A binder for this site on holo-[acyl-carrier-protein] synthase from Actinomycetes has to cover leucines and aromatic rings while also accommodating the arginines, histidines and glutamate among them. The structures and binding effects described here are all computed, and none has been measured.

Target sequence: MSANVRVGVDVLLRERFHRLARHPRYRSLLFTAAELDQAPAPASAQRVEEYLAGRFAAKEAVAKVLGTGFLRGIVWHDIEVLRDPRGGPYVNLGRSAQEAADANRLSDISVSITHQGPVVVSVAAGLST

Starting design, a 76-residue minibinder: MSKYFRLIIKDEDGEVVLDRRILREKYHDIQQAVLLTISEFSSDFTPEKVDSAMDRAVAAAANGEDSLTITIKRRR

Predicted starting complex, target first:
């Protein structure tokens, strides 16, 4: 019995993400309705952008774990990063992303997100057998 | 008539940044690929250029063109 951990890391400057996120058309292209529905109350635009930046970084990190991200055949919205009951992020894979995970024998894909000043970092990990 | 549309994005030196076949009717996926590629790699990203590139790619796919090549100025 042999298993490996596959790791993906993404580092994102919040200012660069702000340029994308302020445009409603781009938000709908970058995030699913479920991800947008879980965002903080709209009264705090800063907290909304912080949440979205975290989700974006997490999606990029997951794509790296999958090895075939949106640039290599995975539909971007098939990587969803949602909120679990305890408030932490969890990964939900749609068809193209799940097919990629299955093809690579990846399971238990998880992600962590941290914010430090102008930077957001996400780490994703999956169990490969 | 191919069901796939080929999207190619190159930098000004001719190096390929994206070369992807996307189902022709999946306009949203075509727009995503353009937006994400330009936002990640382009130094002169503006909403006007991104919108124009997305519209060109969707129009090419809708008009039955086999492919479209877009050139960007790459981030250092």
């Amino acid at each position: 019995m042999s298993a490996n951990v596959r790791v993906g890391v993404d580092v994102l400057l919040r200012e660069r993400f702000h340029r994308l996120a302020r445009h409603p058309r781009y938000r709908s292209l970058l995030f699913t309705a479920a991800e947008l529905d879980q965002a903080p109350a709209p009264a705090s635009a800063q907290r909304v952008e912080e949440y979205l930046a975290g989700r974006f970084a997490a999606k990029e990190a997951v794509a790296k774990v999958l090895g075939t991200g949106f640039l290599r055949g995975i539909v971007w919205h098939d990587i969803e990063v949602l909120r679990d009951p305890r408030g932490g992020p969890y990964v939900n894979l749609g068809r193209s992303a799940q097919e990629a995970a299955d093809a690579n024998r990846l399971s238990d894909i998880s992600v962590s997100i941290t914010h430090q000043g102008p930077v957001v970092v996400s780490v994703a990990a999956g169990l490969s057998t | 008539m191919s069901k796939y549309f080929r999207l190619i994005i190159k930098d000004e030196d001719g190096e390929v940044v994206l070369d992807r076949r996307i189902l022709r009717e999946k306009y949203h996926d075509i727009q995503q690929a353009v937006l994400l590629t330009i936002s990640e790699f382009s130094s002169d990203f503006t909403p006007e250029k991104v919108d124009s590139a997305m519209d060109r790619a969707v129009a090419a796919a809708a008009n039955g063109e086999d492919s479209l090549t877009i050139t960007i100025k790459r981030r250092r």

The binder's first helix lies across the target's hydrophobic residues, its second helix meets the target's Arg25 and Tyr26, and its second strand runs beside the target loop bearing Phe70 and Leu71. Changes always refer to binder residues.

The first mutant changes Met54 to Glu and Asp55 to Glu in the second helix, and is a poorer predicted binder than the starting design. Met54 originally rests against the target's Arg25, Tyr26 and Leu29, while Asp55 forms a salt bridge with that arginine. The mutant has no reliable pose, so its contacts are unknown.

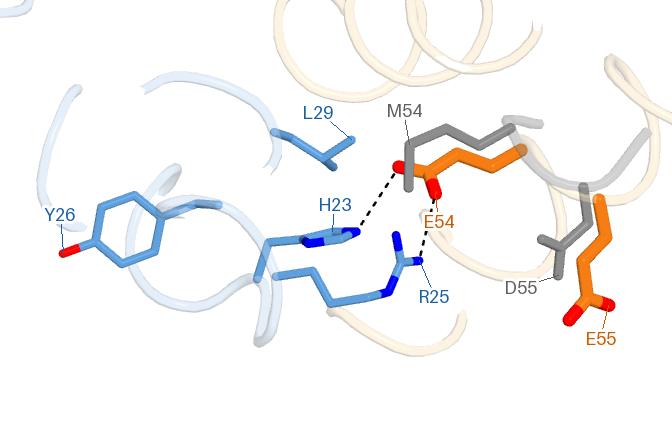
Met54 to Glu and Asp55 to Glu near target His23, Arg25, Tyr26 and Leu29, with old side chains gray, new ones orange and target residues blue. Each close-up shows one of several predicted models, with close polar atoms joined by dashes; the text counts only contacts that most of the models share.

With Met54 to Glu alone, the modelled interface deteriorates. The glutamate gains a salt bridge to target Arg25 and a hydrogen bond to target His23, but gives up methionine's contacts with Tyr26 and Leu29. The polar gains apparently do not repay the lost hydrophobic cover.

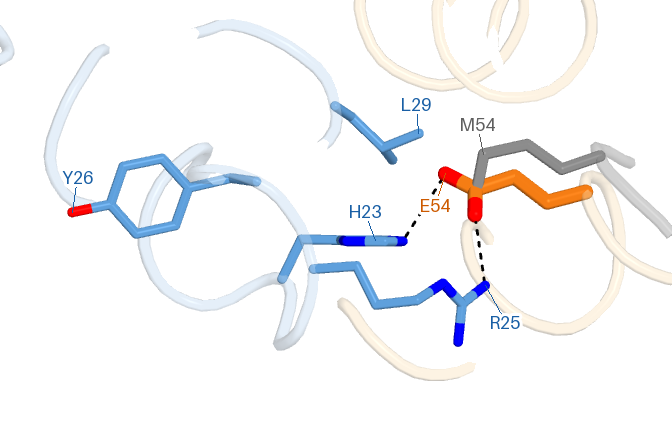
Met54 to Glu near target His23, Arg25, Tyr26 and Leu29.

Arg20 to Gln in the second strand, with Asp51 to Glu in the second helix, leaves predicted binding about the same. Arg20 hydrogen-bonds to the backbone of target Phe70, whereas glutamine only grazes that loop. Glu51 keeps the salt bridge to target Arg25 and trades a hydrogen bond with Tyr26 for one with His23. The starting design remains the best design so far.

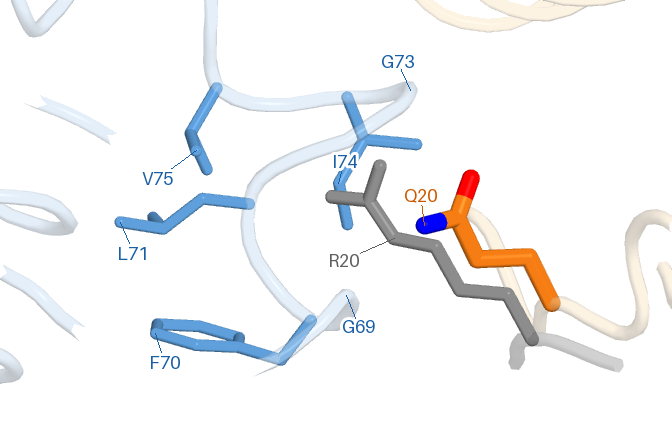
Arg20 to Gln beside target Phe70, Gly73 and Ile74.

Changing Leu36 to Gln and Glu40 to Asp in the first helix gives a far poorer predicted binder, with no dependable pose. Leu36 normally nestles among the target's Leu30, Phe56, Phe70 and Trp76, where a polar amide is probably costly to bury. Asp40 retains the negative charge that Glu40 holds near target Glu60.

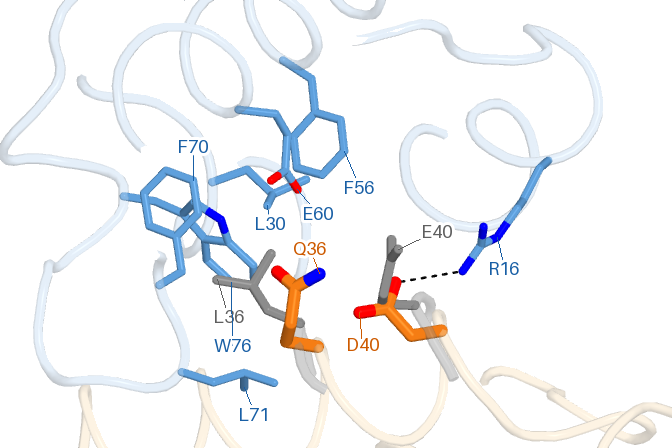
Leu36 to Gln and Glu40 to Asp among target Leu30, Phe56, Glu60, Phe70 and Trp76.

Thr37 to Met, also in the first helix, is inferior by the score. Threonine scarcely reaches target Leu71, and methionine makes proper contact with it. The contacts do not explain the decline.

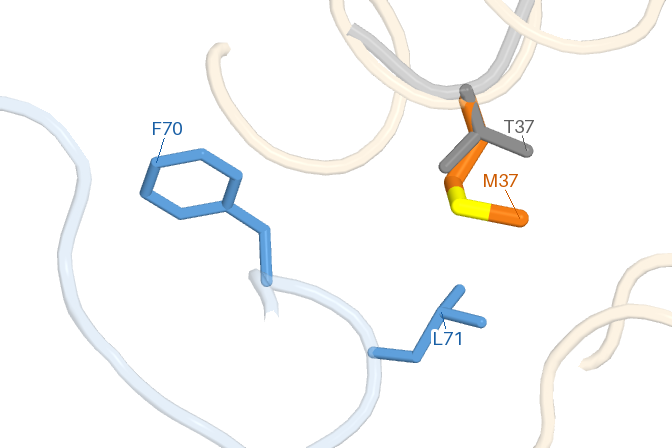
Thr37 to Met beside target Phe70 and Leu71.

The mutant combining Arg20 to Phe and Asp51 to Val is predicted to bind far more weakly and cannot be placed with confidence. Neither new side chain can reproduce the old polar links, from Arg20 to the target's Phe70 backbone and from Asp51 to its Arg25 and Tyr26.

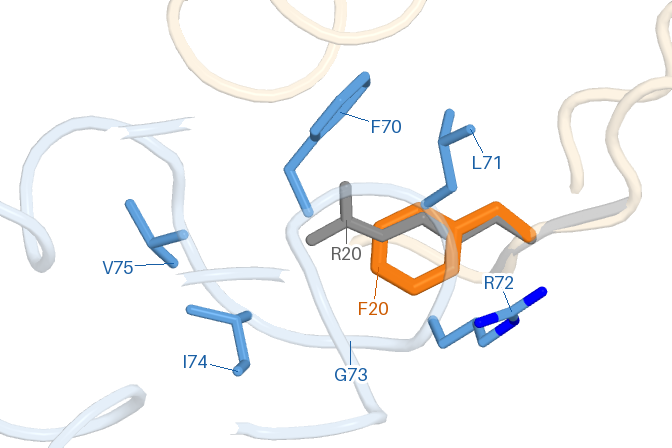
Arg20 to Phe, overlaid on the earlier pose, near target Phe70, Arg72 and Gly73.

On changing Gln32 to Glu in the first helix, the modelled interface deteriorates sharply and the pose becomes uncertain. Gln32 hydrogen-bonds to the backbone of target Leu29. Glutamate has nearly the same shape but lacks the amide hydrogens, so it probably leaves an unpaired charge facing backbone carbonyls.

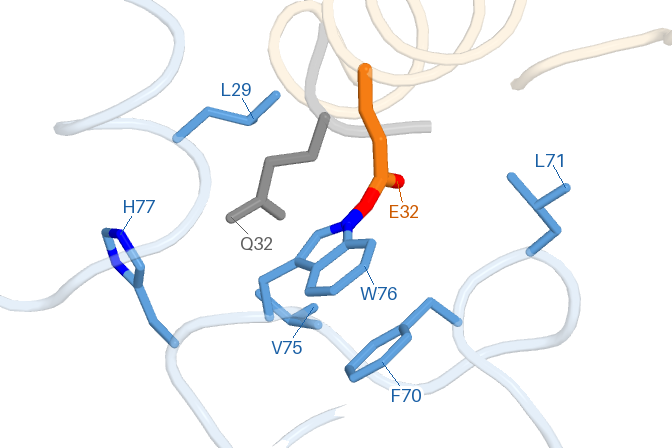
Gln32 to Glu near target Leu29, Val75 and Trp76.

Pro47 to Gly, in the second helix, yields a poorer predicted binder without a trustworthy pose. Proline leans on target His23, and its backbone hydrogen-bonds to target Tyr26. Glycine removes the ring and may loosen the backbone that presents this bond.

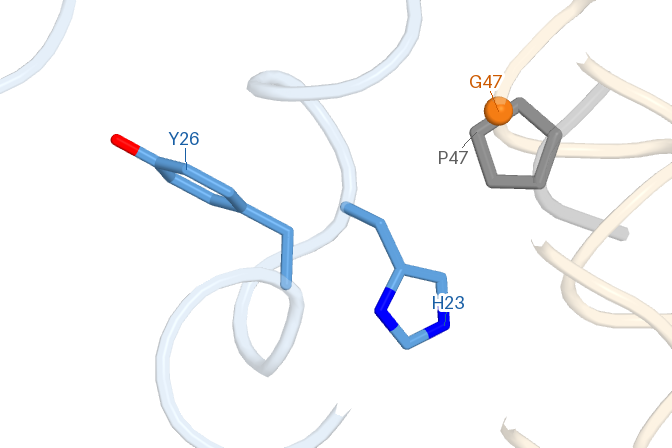
Pro47 to Gly beside target His23 and Tyr26.

Pro47 to Arg together with Asp51 to Glu is far inferior by the score, again with no settled pose. Glu51 is tolerated in an earlier pairing, so suspicion falls on Arg47, which brings positive charge toward the target's Arg19, Arg22 and Arg25.

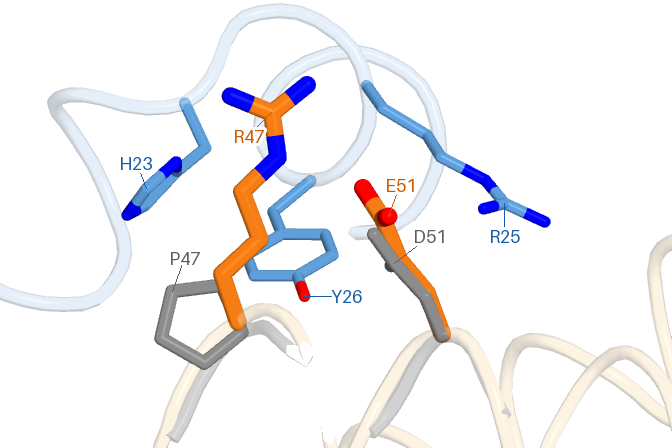
Pro47 to Arg and Asp51 to Glu, overlaid on the earlier pose, near target His23, Arg25 and Tyr26.

With Pro47 to Asp, the modelled interface improves. Aspartate preserves the contact with target His23 and the backbone hydrogen bond to Tyr26, and now also lies against Arg19 and Tyr26. Nearby, the binder's Phe45 gains a backbone hydrogen bond to target Arg19. A short acid plausibly suits this positive patch, and the mutant becomes the best design so far, carrying Asp47 forward.

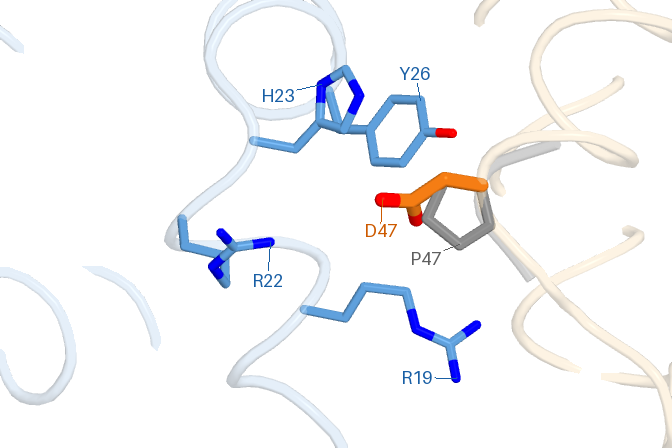
Pro47 to Asp among target Arg19, Arg22, His23 and Tyr26.

Arg20 to Lys with Leu36 to Ala is predicted to bind much more weakly than the Asp47 design, and no reliable pose emerges. Lysine conserves the charge at position 20, but alanine is too small to fill leucine's place among the target's aromatic rings. That gap is the likelier cause, though neither change is tested alone.

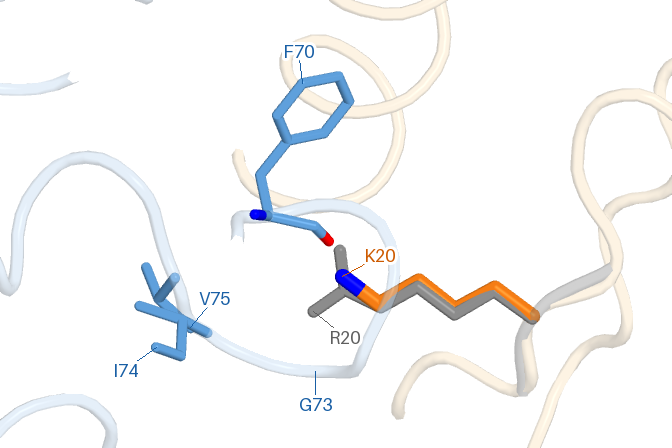
Arg20 to Lys, overlaid on the earlier pose, near target Phe70, Gly73 and Ile74.

Arg20 to Met plus Asp47 to Ser gives a poorer predicted binder. Methionine touches target Phe70 without arginine's hydrogen bond. Serine keeps only the contact with target His23, and the binder's Phe45 loses its bond to target Arg19, so the gains made with aspartate are undone.

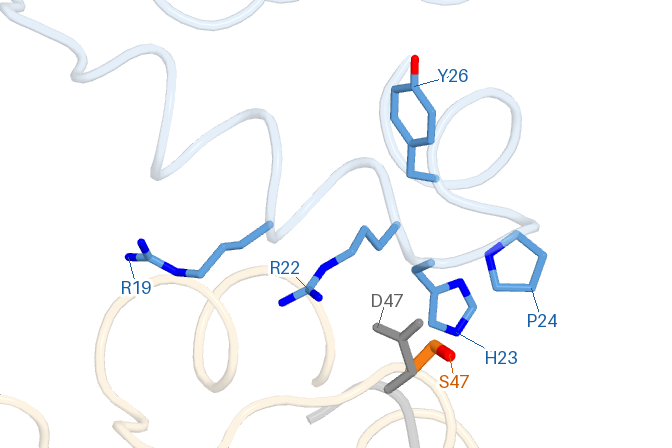
Asp47 to Ser near target Arg19, His23 and Tyr26.

Leu18 to Ile in the second strand, with Phe45 to Gln in the loop between the helices, is about level by the score and is not kept. Isoleucine loses leucine's contact with target Leu71. Glutamine gives up the ring's packing against target Arg19 and Leu20, but retains the backbone hydrogen bond to Arg19.

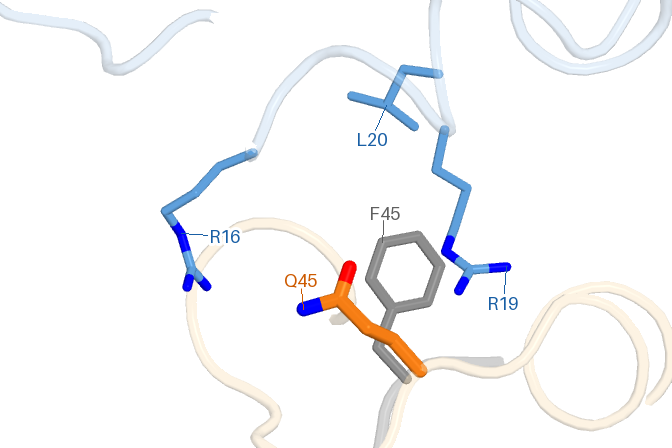
Phe45 to Gln near target Arg16, Arg19 and Leu20.

Phe45 to Met alone makes the modelled interface deteriorate greatly. Methionine holds no lasting contact with the target, and the binder's Asp47 no longer lies against target Tyr26. Since glutamine is tolerated in the preceding pair, losing the ring seems an insufficient explanation. Losing the backbone bond to target Arg19 as well may be what matters.

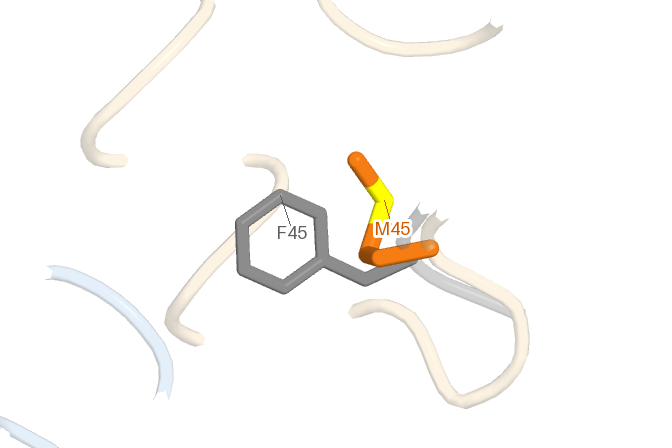
Phe45 to Met, with the old binder overlaid on the new pose and no target residue near enough to draw.

The mutant with Arg20 to Ser and Asp55 to Tyr is a much poorer predicted binder. Neither new residue engages the target consistently, so the hydrogen bond to its Phe70 backbone and Asp55's salt bridge to its Arg25 both vanish. The backbone bonds from the binder's Phe45 and Asp47 also go, suggesting a wider shift.

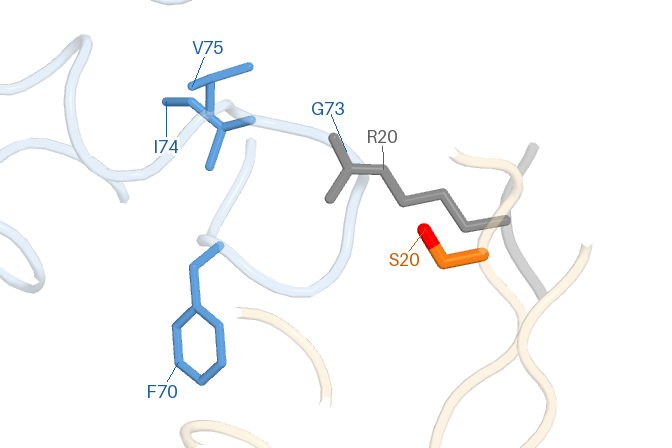
Arg20 to Ser near target Phe70, Gly73 and Ile74.

Gln31 to Trp with Leu36 to Ile, both in the first helix, is far inferior by the score and leaves the pose unresolved. In the best design so far, Gln31 hydrogen-bonds to target Arg25 and touches Leu29. Tryptophan may be too bulky there, or isoleucine's branching may fit leucine's hydrophobic niche badly.

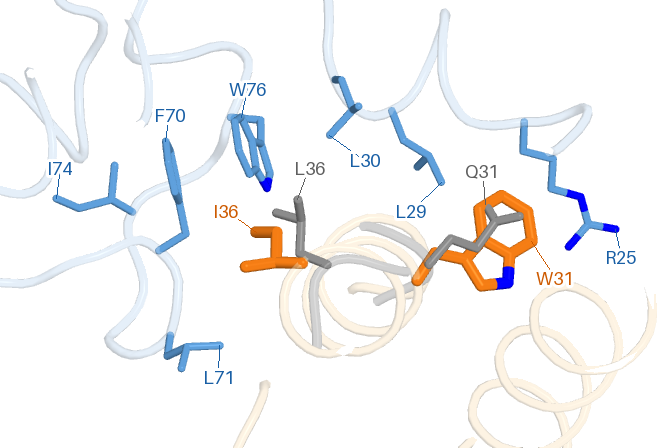
Gln31 to Trp and Leu36 to Ile near target Arg25, Leu29, Leu30, Phe70 and Trp76.

Asp29 to Glu and Glu40 to Tyr, in the same helix, together give a better predicted binder. Position 29 contacts target Val75 with either acid. Glu40 only skims the target, whereas tyrosine sets its ring against target Phe56 and Phe70 and hydrogen-bonds to Glu60. Replacing an acid near Glu60 with a donor is the likelier source of the gain, although it is not isolated. Both changes enter the best design so far.

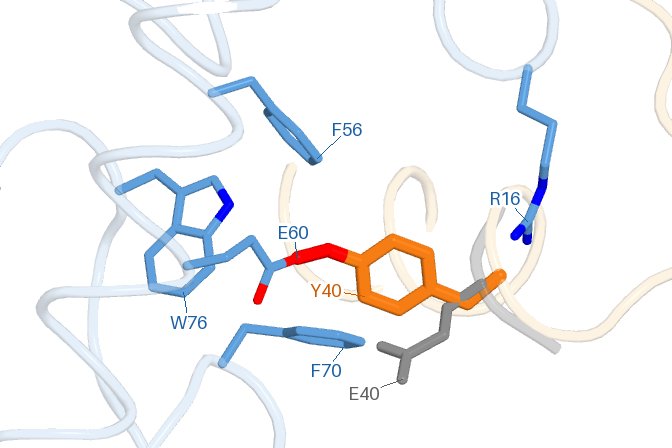
Glu40 to Tyr among target Phe56, Glu60 and Phe70.

Adding Leu18 to Phe in the strand and Ser39 to Tyr in the first helix gives a mutant predicted to bind more tightly still. Phe18 reaches target Phe70 as well as Leu71, and Tyr39 extends serine's contact with target Leu20 to Arg16 and Phe56. The larger rings presumably bury more hydrophobic surface, even as the binder's Arg20 loses its bond to the Phe70 backbone. The credit cannot be divided, and both changes are kept.

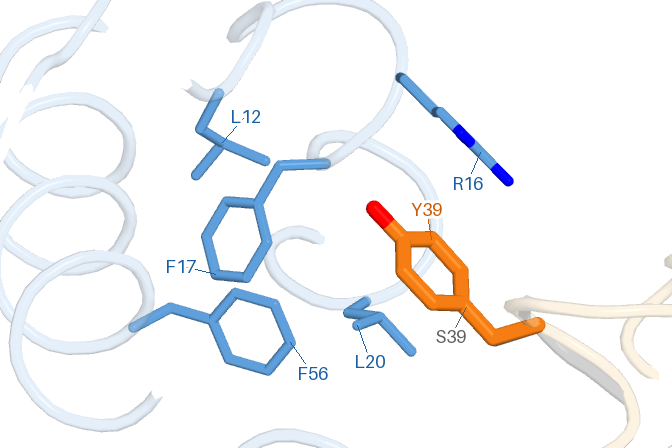
Ser39 to Tyr near target Arg16, Leu20 and Phe56.

This mutant is the best overall, a far better predicted binder than the start, with a confidently modelled interface. It carries Phe18, Glu29, Tyr39, Tyr40 and Asp47, the last now forming a salt bridge with target Arg22.

Final design: MSKYFRLIIKDEDGEVVFDRRILREKYHEIQQAVLLTIYYFSSDFTDEKVDSAMDRAVAAAANGEDSLTITIKRRR

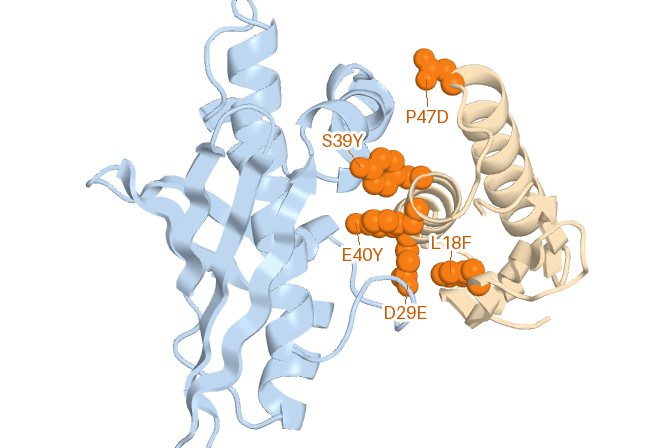
The whole final complex, with the target pale blue, the binder pale orange and side chains that differ from the start as orange spheres.

For this target, the predictions favor a hydrophobic center built on the binder's Leu35 and Leu36 and flanked by aromatic rings at 18, 39 and 40, with the Tyr40 hydroxyl meeting target Glu60. They favor a neutral amide at 32 for bonding to the target backbone, methionine over glutamate at 54, and acids at 47, 51 and 55 facing the target's arginines. Phenylalanine serves at 45, where glutamine appears tolerable. Changes to avoid are Glu32, Met37, Met45 and Gly47. On the weaker evidence of paired changes, the predictions also disfavor arginine at 47, removing the acids at 51 or 55, and replacing Leu36 with a polar, smaller or differently branched side chain.